An aspartate on one strand, facing two positively charged side chains of the binder, is the most distinctive feature of this site. It belongs to CcmA, a bactofilin-family protein from Fibrobacter, and the sequence here may be only one domain of it. The binder is a nanobody, and both chains are numbered sequentially from their first residue.

Target sequence: MASKNEQEFTQVGRSVQVNGDIAGKTDLRIAGKVYGNVFIDGELILEKLAIIEGDVKCGTAILAGAIKGNVECNGKLILQDNAKIIGNVKAEQLVINEGAIFQGACDMNETPAGKKEKQSTTSIK

Starting design: QVQLVESGGGLVQAGGSLRLSCAASGSISSILIWGWYRQAPGKQRELVAAITLAGRLKYADSVKGRFTLSRDNAKNTVYLQMNSLKPEDTAVYYCNVYADGEYWGQGTQVTVSS

Co-folded model of the target and the binder:
């Protein structure tokens, strides 16, 4: 029988600052600050006011905070309102909500034939 | 600030069904995760089911196949359909929203009699 008391996710609290890389086979919620890379295989949720300065690799991402660095998702990347990315993005799908700021190039994982190599998506206001 | 209004709890016989509802208002565009936790007397609060903004669903192993979480974005509501209820499902069920902070409903009692 699987445990009934397991915590389903790993999180970095609002008051926490990480100086170094985070890596693992997990989903991850970040409310604090990370000065380093974040390499996970699950879903990254970056909360409002949270900051990552470093590169990110993940399965999917929901960003309400700020990233200064490159972001690579195997799937969907959602920029919530007032989220900020300064850096390049590689993802299969990119959703940019009103008020988000994205400064960099976007490469959505291409299907064969006819798909352009790069697509830049500006903030929609 | 997110406000949560829960409904649907009650007393039901084993094998029966209930549907819990949780309607959200306020800063709902900031919701990242929405779901249900439960707490039985003398036990730790545990996740029952959650859905993320990206559409990923998580269920506790003990409820898989019996409970279904769904989200109606037009009504800003999540539903927890609870089928094949067992006495072990007896608990206070809490709606939970993770957004610009964490918000909890007041809880609704679900009692499953044998």
């Amino acid at each position: 029988m699987a445990s009934k008391n397991e915590q389903e996710f790993t999180q970095v609290g609002r008051s926490v600052q990480v100086n170094g890389d985070i890596a693992g086979k997990t989903d991850l919620r970040i409310a604090g600050k990370v000065y380093g890379n974040v390499f996970i295989d699950g879903e990254l949720i970056l909360e409002k006011l949270a900051i990552i300065e470093g590169d990110v690799k993940c399965g999917t991402a929901i960003l309400a905070g700020a990233i200064k660095g490159n972001v690579e998702c195997n799937g969907k990347l959602i920029l919530q309102d007032n989220a900020k990315i300064i850096g390049n993005v590689k993802a299969e799908q990119l959703v940019i909500n009103e008020g988000a700021i994205f400064q960099g190039a976007c490469d959505m994982n291409e299907t064969p034939a006819g798909k352009k190599e790069k697509q830049s998506t500006t903030s929609i206001k | 600030q997110v406000q949560l209004v829960e409904s649907g709890g009650g007393l039901v016989q084993a094998g029966g069904s209930l549907r819990l509802s949780c309607a959200a208002s306020g800063s709902i565009s900031s919701i990242l995760i929405w779901g249900w936790y439960r707490q039985a007397p003398g036990k730790q609060r545990e996740l029952v089911a959650a859905i993320t903004l990206a559409g990923r669903l998580k269920y506790a192993d003990s409820v898989k196949g019996r409970f279904t979480l769904s989200r109606d974005n037009a009504k800003n509501t999540v539903y927890l359909q609870m089928n094949s209820l067992k006495p072990e499902d007896t608990a206070v069920y809490y709606c939970n929203v993770y957004a610009d902070g964490e918000y909890w409903g007041q809880g609704t009692q679900v009692t499953v009699s044998s």

The aspartate is the target's D27. In the starting design, R56 and K58 of the binder's CDR2 both form salt bridges with it. Nearby are a positive charge, R29, a negative one, E43, and a greasy patch that includes I45, I62 and I78. CDR1 and CDR2 cover much of that patch, while Y98 in CDR3 reaches R29 and E47. All structures and binding effects here are computed, not measured, and may be mistaken.

Each candidate below changes the reference, which is the best design so far. At first, that is the starting design.

### Candidate 1: R56Y

What happens if the arginine at CDR2 position 56 becomes a tyrosine?

Prediction: the change is strongly deleterious, and the reference stays as it is. R56 forms a salt bridge with the target's D27 and packs against E43. The model gives no reliable placement for Y56, so its new contacts can't be read. A likely reason for the loss is charge: tyrosine is large enough to reach across an interface, but it can't pair with an aspartate as arginine does.

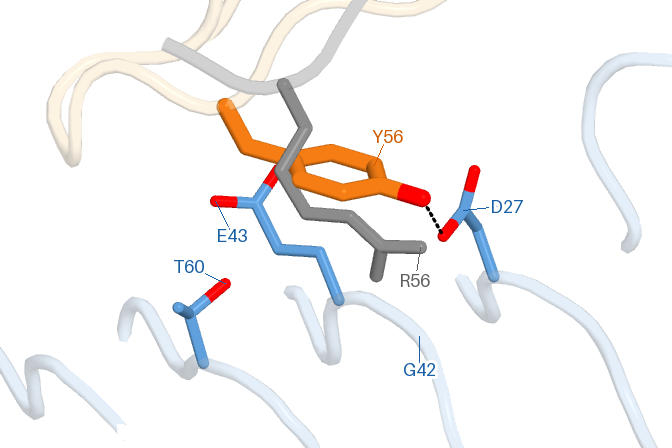
R56Y beside the target's D27 and E43, with the old side chain in gray, the new one in orange and the target's residues in blue. Throughout, dashed lines are the polar contacts of just the one model drawn; the text follows the consensus of the predictions, so the two can differ.

### Candidate 2: T52H

Also in CDR2, can histidine replace the small threonine at position 52?

Prediction: the effect is negative, so T52 stays. In the reference, T52 hydrogen-bonds to the target's E43 and packs against it. H52 has no dependable modelled position. Histidine is polar too, but its ring is much bulkier than threonine's side chain, and that size may be what fits poorly here.

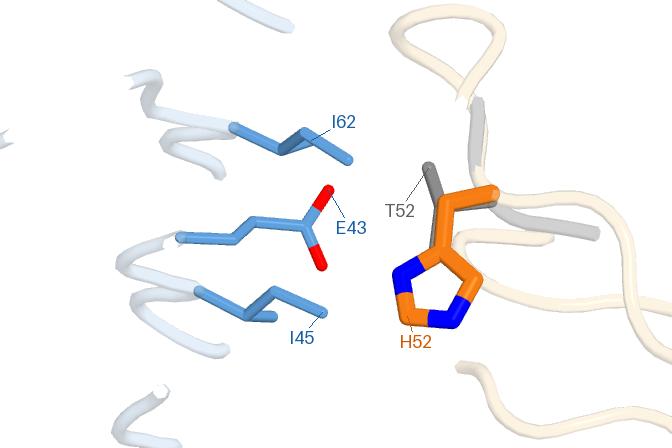
T52H near the target's E43, I45 and I62.

### Candidate 3: K58N

At position 58, near the end of CDR2, does a side chain need to be charged, or is a polar one enough?

Prediction: asparagine is deleterious here, and the reference keeps K58. The lysine makes the second salt bridge to the target's D27. Asparagine is shorter and carries no charge, so it can't replace that bridge, which probably explains the weaker modelled interaction. Where N58 itself ends up is uncertain.

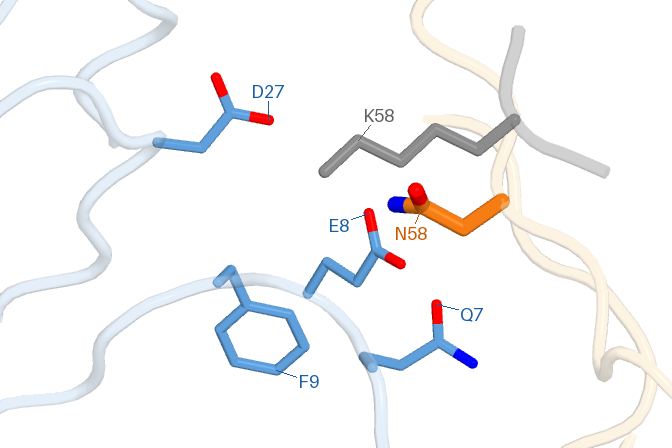
K58N near the target's F9 and D27.

### Candidate 4: T52R + K58R + D100Y

What if CDR2 gains arginines at positions 52 and 58, while D100 in CDR3 becomes tyrosine?

Prediction: the combination is strongly deleterious, and none of it is carried forward. T52 starts with its hydrogen bond to the target's E43, K58 with its salt bridge to D27, and D100 with only slight contact with R14 and K48. None of the three new side chains is placed with confidence. On charge alone, arginine near E43 and D27 looks reasonable, so the contacts don't explain the drop, and no single change can be blamed.

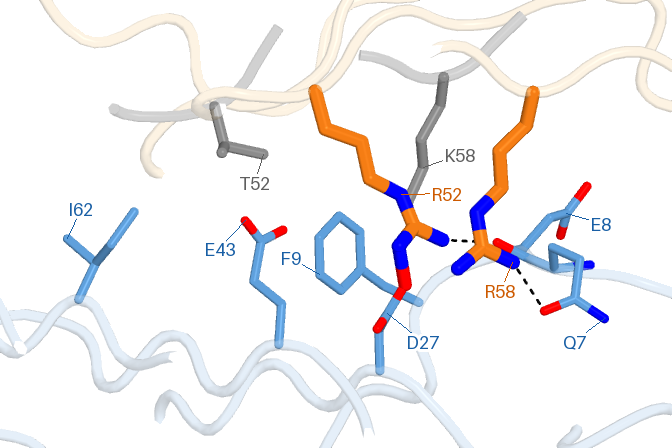
T52R and K58R near the target's D27 and E43.

### Candidate 5: L32M

Would the longer, more flexible methionine serve as well as leucine at CDR1 position 32?

Prediction: the change is neutral, and the reference keeps L32. The leucine packs against the target's I45 and Q80. M32 keeps I45, gives up Q80 and adds I62 and A64. One greasy side chain replaces another, which may be why the modelled interaction holds steady.

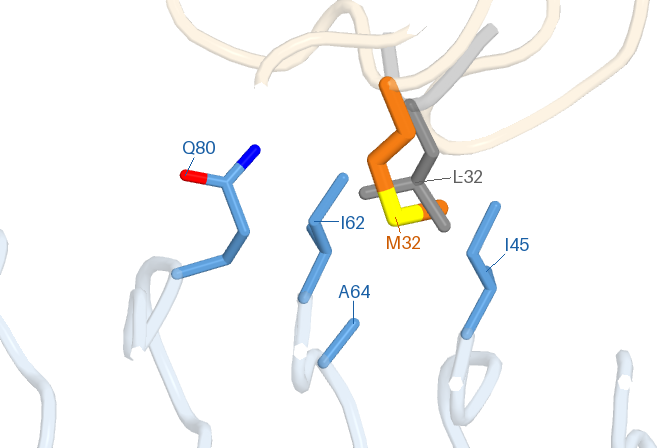
L32M beside the target's I45, I62, A64 and Q80.

### Candidate 6: L53Y

L53 sits in the middle of CDR2. Can its place be taken by an aromatic ring with a hydroxyl?

Prediction: the modelled interaction becomes much weaker, so the tyrosine is dropped. L53 packs against the target's I62, I78 and Q80. Y53 can't be placed with any certainty. The ring is considerably larger than leucine's side chain, and the space beside these residues may be too small for it.

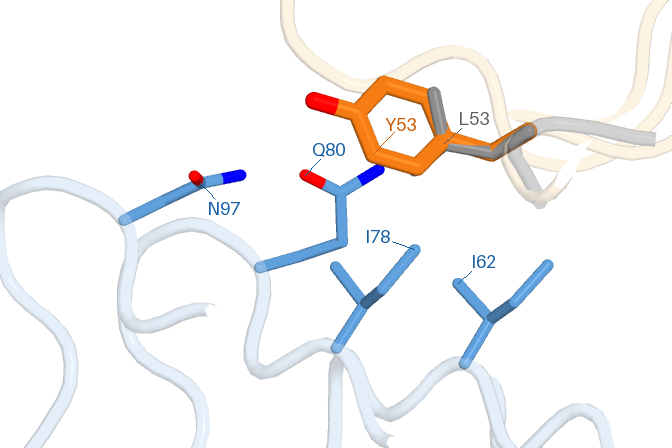
L53Y near the target's I62, I78 and Q80.

### Candidate 7: Y98S

In CDR3, what does it cost or gain to trade the large Y98 for a small serine?

Prediction: the change is beneficial, and this candidate becomes the new reference. Y98 packs against the target's R29 and E47 and hydrogen-bonds to E47. S98 gives up those contacts for a hydrogen bond to R29. Elsewhere, the binder's E102 gains a salt bridge with R29, and T52 now also packs against I45. Perhaps the smaller side chain leaves R29 free to pair with the acidic E102.

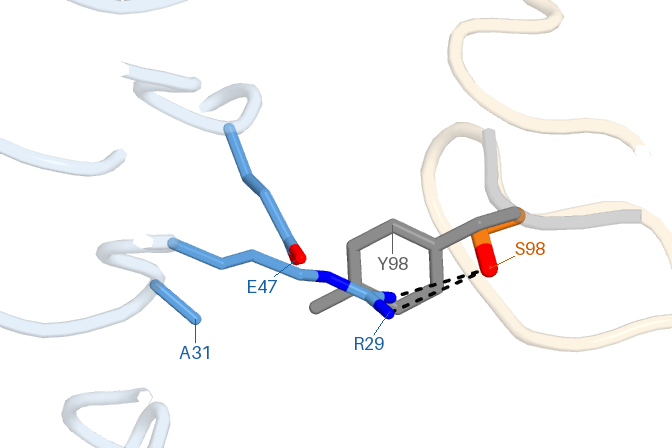
Y98S beside the target's R29 and E47.

### Candidate 8: L53F

Back at position 53, does an aromatic ring without the hydroxyl fare any differently?

Prediction: phenylalanine is strongly deleterious, and L53 remains. In the current reference, L53 packs against the target's I62 and Q80. The model offers no trustworthy position for F53. Phenylalanine is as greasy as this patch would seem to want, so the ring's size is the more likely problem, as it may be for tyrosine.

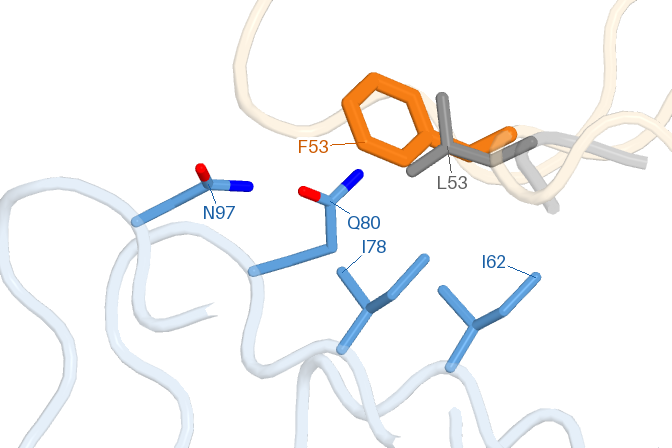
L53F near the target's I62, I78 and Q80.

### Candidate 9: L32I

Leucine and isoleucine contain the same atoms in a different arrangement. Does that matter at CDR1 position 32?

Prediction: it matters a great deal, as the effect is strongly negative and L32 stays. L32 now packs against the target's I45, E47, A64 and Q80, whereas I32 touches only I62. Isoleucine branches closer to the backbone, and that shape may keep it from covering the same surface. Greasiness alone, then, doesn't seem to be enough here.

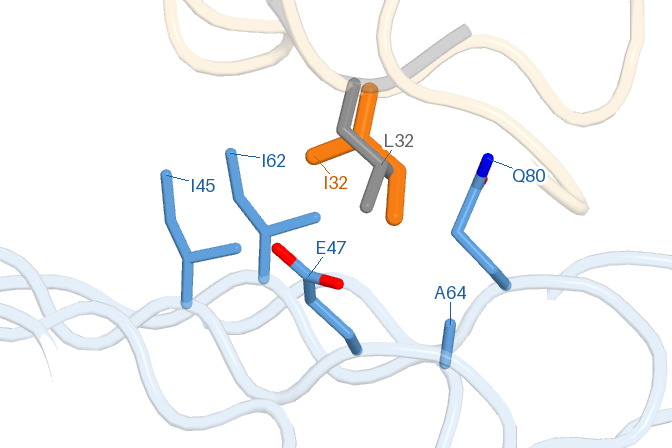
L32I near the target's I45, E47, I62, A64 and Q80.

### Candidate 10: A54L

Next to L53 in CDR2 is a small alanine. What does a larger greasy side chain do there?

Prediction: the change is beneficial, and the reference now carries L54. A54 packs only against the target's I62. L54 keeps that contact and adds K76 and I78. The larger side chain probably helps by covering more of the greasy surface.

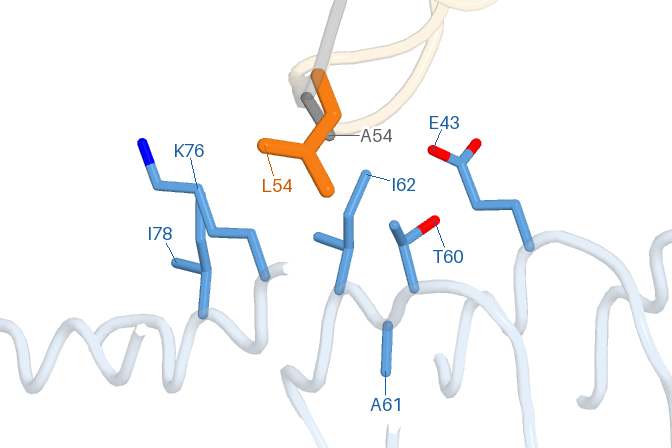
A54L near the target's I62, K76 and I78.

### Candidate 11: I33P + R56P + D100G

What if prolines go into CDR1 at position 33 and CDR2 at position 56, with a glycine at position 100 in CDR3?

Prediction: together these are strongly deleterious, and the reference is unchanged. I33 packs against the target's F9, R29 and I45; R56 holds its salt bridge with D27 and packs against E43; D100 lies near K48 with little contact. None of the replacements has a settled modelled position. Proline can't supply the charge lost at position 56, a plausible contributor, but the three effects can't be separated.

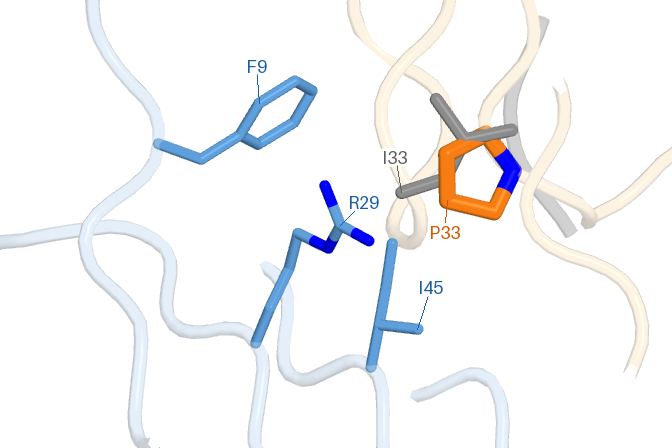
I33P near the target's F9, R29 and I45, with the candidate laid onto the earlier design's pose.

### Candidate 12: T52S

Serine keeps threonine's hydroxyl but loses its methyl group. Is that enough at position 52?

Prediction: the change is neutral, and T52 stays for now. T52 hydrogen-bonds to the target's E43 and packs against E43 and I45. S52 loses the packing and keeps the hydrogen bond. That shared bond may be what holds the prediction level.

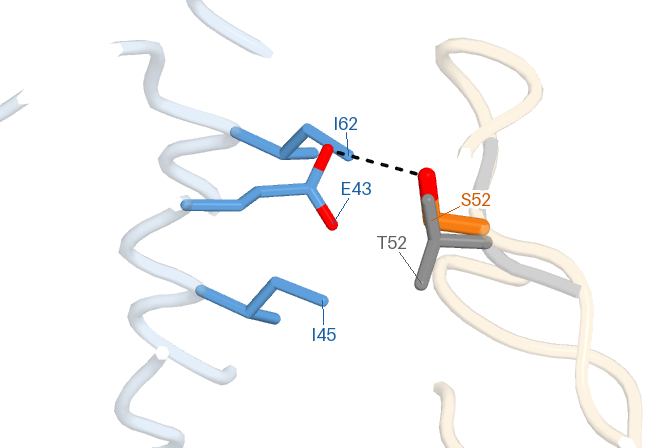
T52S beside the target's E43 and I45.

### Candidate 13: L53P

Position 53 again: how does a compact, rigid proline compare with leucine?

Prediction: the change is strongly deleterious and is not kept. L53 packs against the target's I62 and Q80, while P53 has no clear modelled placement. Proline is greasy but stiff, and it lacks leucine's longer, flexible side chain, so it may not fill the same space.

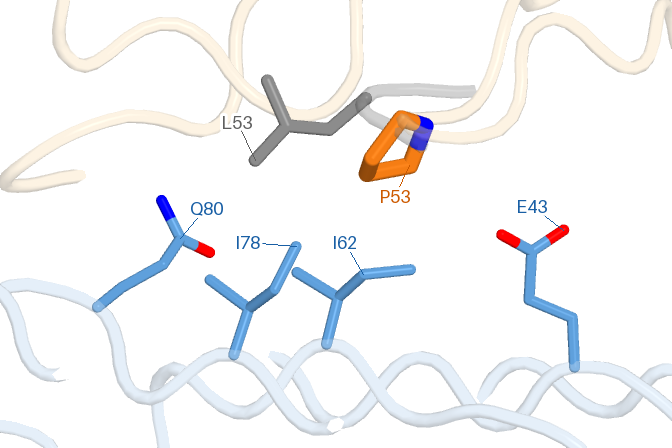
L53P near the target's I62, I78 and Q80.

### Candidate 14: Y59S + S98D + D100E

Here Y59 in CDR2 becomes serine, while CDR3 takes an aspartate at position 98 and a glutamate at position 100. Do the acidic side chains suit this side of the target?

Prediction: the combination is strongly deleterious, and the reference holds. Y59 makes slight contact with the target's Q7, S98 hydrogen-bonds to R29, and D100 sits near K48. The new side chains can't be located with confidence. An acid facing R29 or K48 seems sensible on charge, so the contacts leave this result unexplained, and the share of each change is unknown.

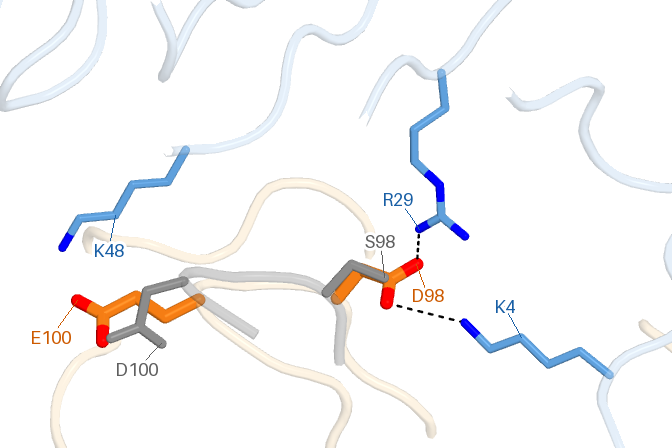
S98D and D100E near the target's R29 and K48.

### Candidate 15: I33E + T52S + K58R

What if the greasy I33 in CDR1 becomes an acid, while CDR2 takes serine at 52 and arginine at 58?

Prediction: the combined effect is positive, and all three changes enter the reference. I33 packs against the target's F9, R29 and I45; E33 instead forms a salt bridge with R29. S52 keeps the hydrogen bond to E43, without threonine's packing. K58 loses its salt bridge with D27, and R58 still packs against F9 but lies close to R29, a like charge.

The whole pose shifts as well. I31's backbone gains a hydrogen bond to Q80, and R56 now packs against D27, while L32 and L53 lose contact with Q80. The new E33 pairing is a plausible source of the gain, but it isn't tested alone.

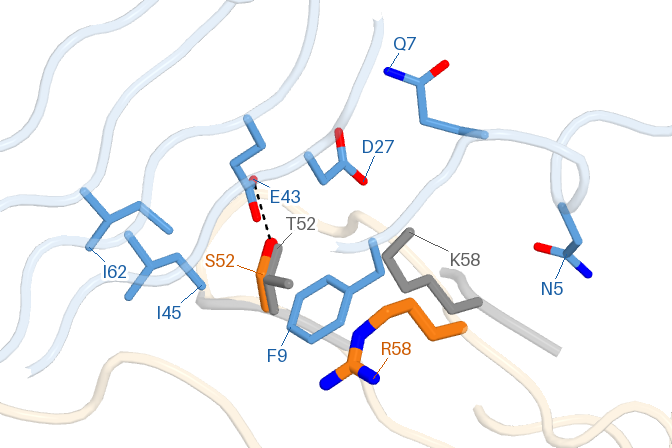
T52S and K58R near the target's F9, D27 and E43.

### Candidate 16: L54G

How much does the reference depend on the side chain at position 54? Glycine removes it altogether.

Prediction: the change is deleterious, and L54 stays. The leucine packs against the target's T60, I62, K76 and I78. G54 has only slight contact with E43 and I62, although L53 regains packing against Q80. Losing the greasy side chain probably outweighs that small recovery.

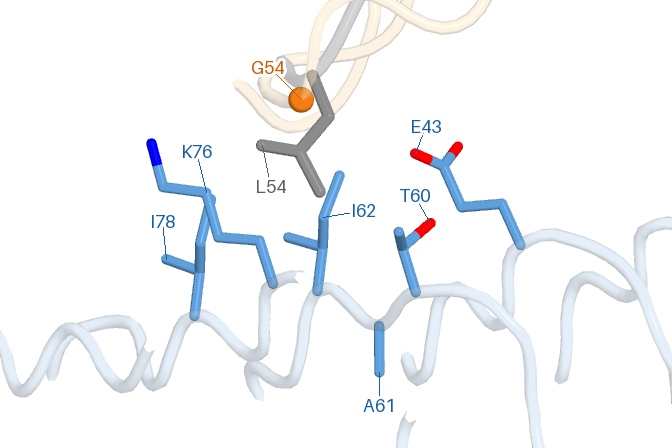
L54G near the target's T60, I62, K76 and I78.

### Candidate 17: R58K

With the other changes in place, does position 58 prefer arginine or lysine?

Prediction: the swap is neutral, and R58 stays. R58 packs against the target's F9 and sits near the like-charged R29. K58 also packs against F9, adds D27 and forms a salt bridge with E43. L32 regains Q80, and E33 packs against I45 but now lies near E43, a like charge. Against this, the backbones of S29 and I31 lose their hydrogen bonds to Q80, and L53 loses I78. These gains and losses may roughly cancel.

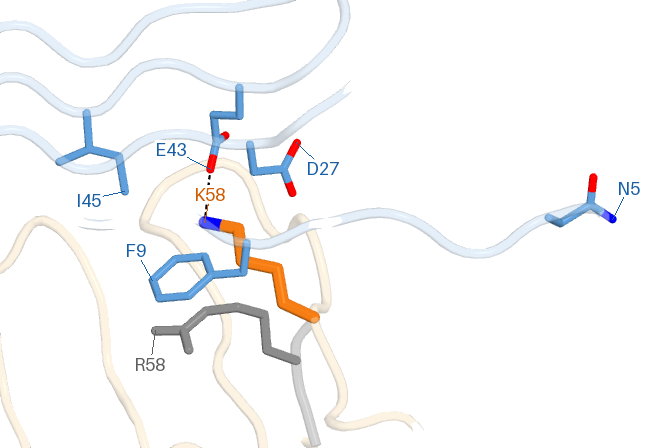
R58K near the target's F9, D27 and E43.

### Candidate 18: L53I

Finally at position 53, can isoleucine stand in for leucine?

Prediction: the modelled interaction is essentially unchanged, so L53 is retained. Both side chains pack against the target's I62 and I78. S30 gains hydrogen bonds to the side chain and backbone of D81, while S29's backbone loses its bond to Q80 and R56 no longer packs against D27. Isoleucine is greasy and about leucine's size, which may be why it is tolerated.

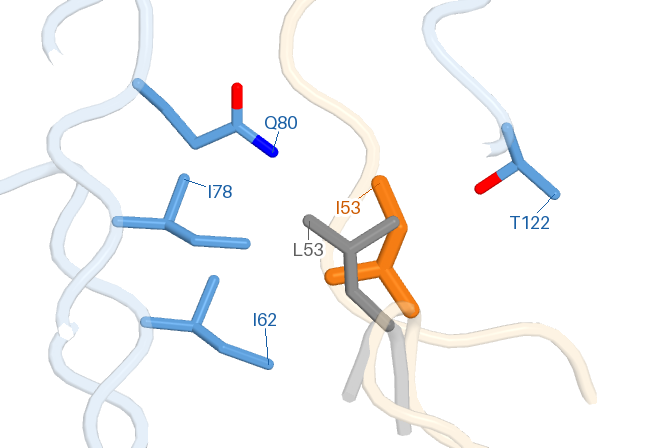
L53I near the target's I62, I78 and Q80.

### The final design

The best design is the reference set by I33E + T52S + K58R, which also carries Y98S and A54L. Its predicted binding is far better than that of the starting design, and its modelled interface is confident.

Final design: QVQLVESGGGLVQAGGSLRLSCAASGSISSILEWGWYRQAPGKQRELVAAISLLGRLRYADSVKGRFTLSRDNAKNTVYLQMNSLKPEDTAVYYCNVSADGEYWGQGTQVTVSS

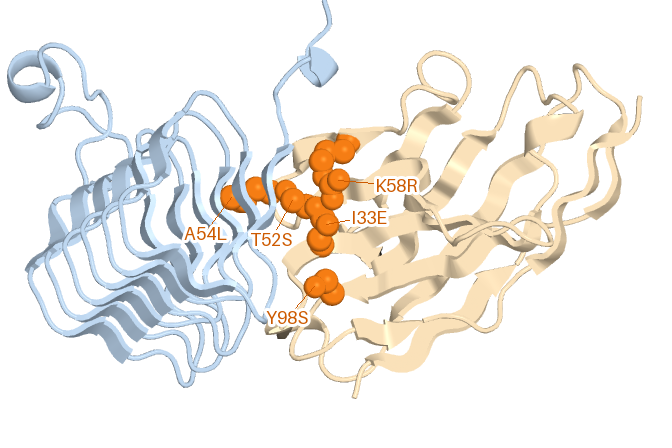
The whole final complex, with the target in pale blue, the binder in pale orange, and the side chains that differ from the start as orange spheres.

### What this target wants from a binder

The predictions favor a greasy center flanked by well-placed charges. Position 54 offers the clearest lesson: leucine improves on alanine, and glycine gives the benefit up, so a sizeable greasy side chain suits the surface around the target's I62, K76 and I78. Position 53 also wants a greasy side chain, but one of leucine's or isoleucine's size; tyrosine, phenylalanine and proline all do badly. At position 32, leucine and methionine are equivalent, while isoleucine is best avoided.

Among the charged positions, 56 should stay arginine, facing the target's D27. Tyrosine fails there, and proline appears only in a failed combination. Position 58 seems to want a positive charge: lysine and arginine are level in the later reference, and asparagine is worse in the starting design. Position 52 favors a small hydroxyl side chain that can hydrogen-bond to E43, with threonine and serine equivalent and histidine worse.

The target's R29 appears to welcome a small polar residue at position 98, where serine beats tyrosine, with the acidic E102 nearby. Glutamate at position 33 looks promising for the same reason, though its gain comes bundled with two other changes. More acid isn't automatically better: aspartate at 98 is part of a combination that fails, for reasons the contacts don't show.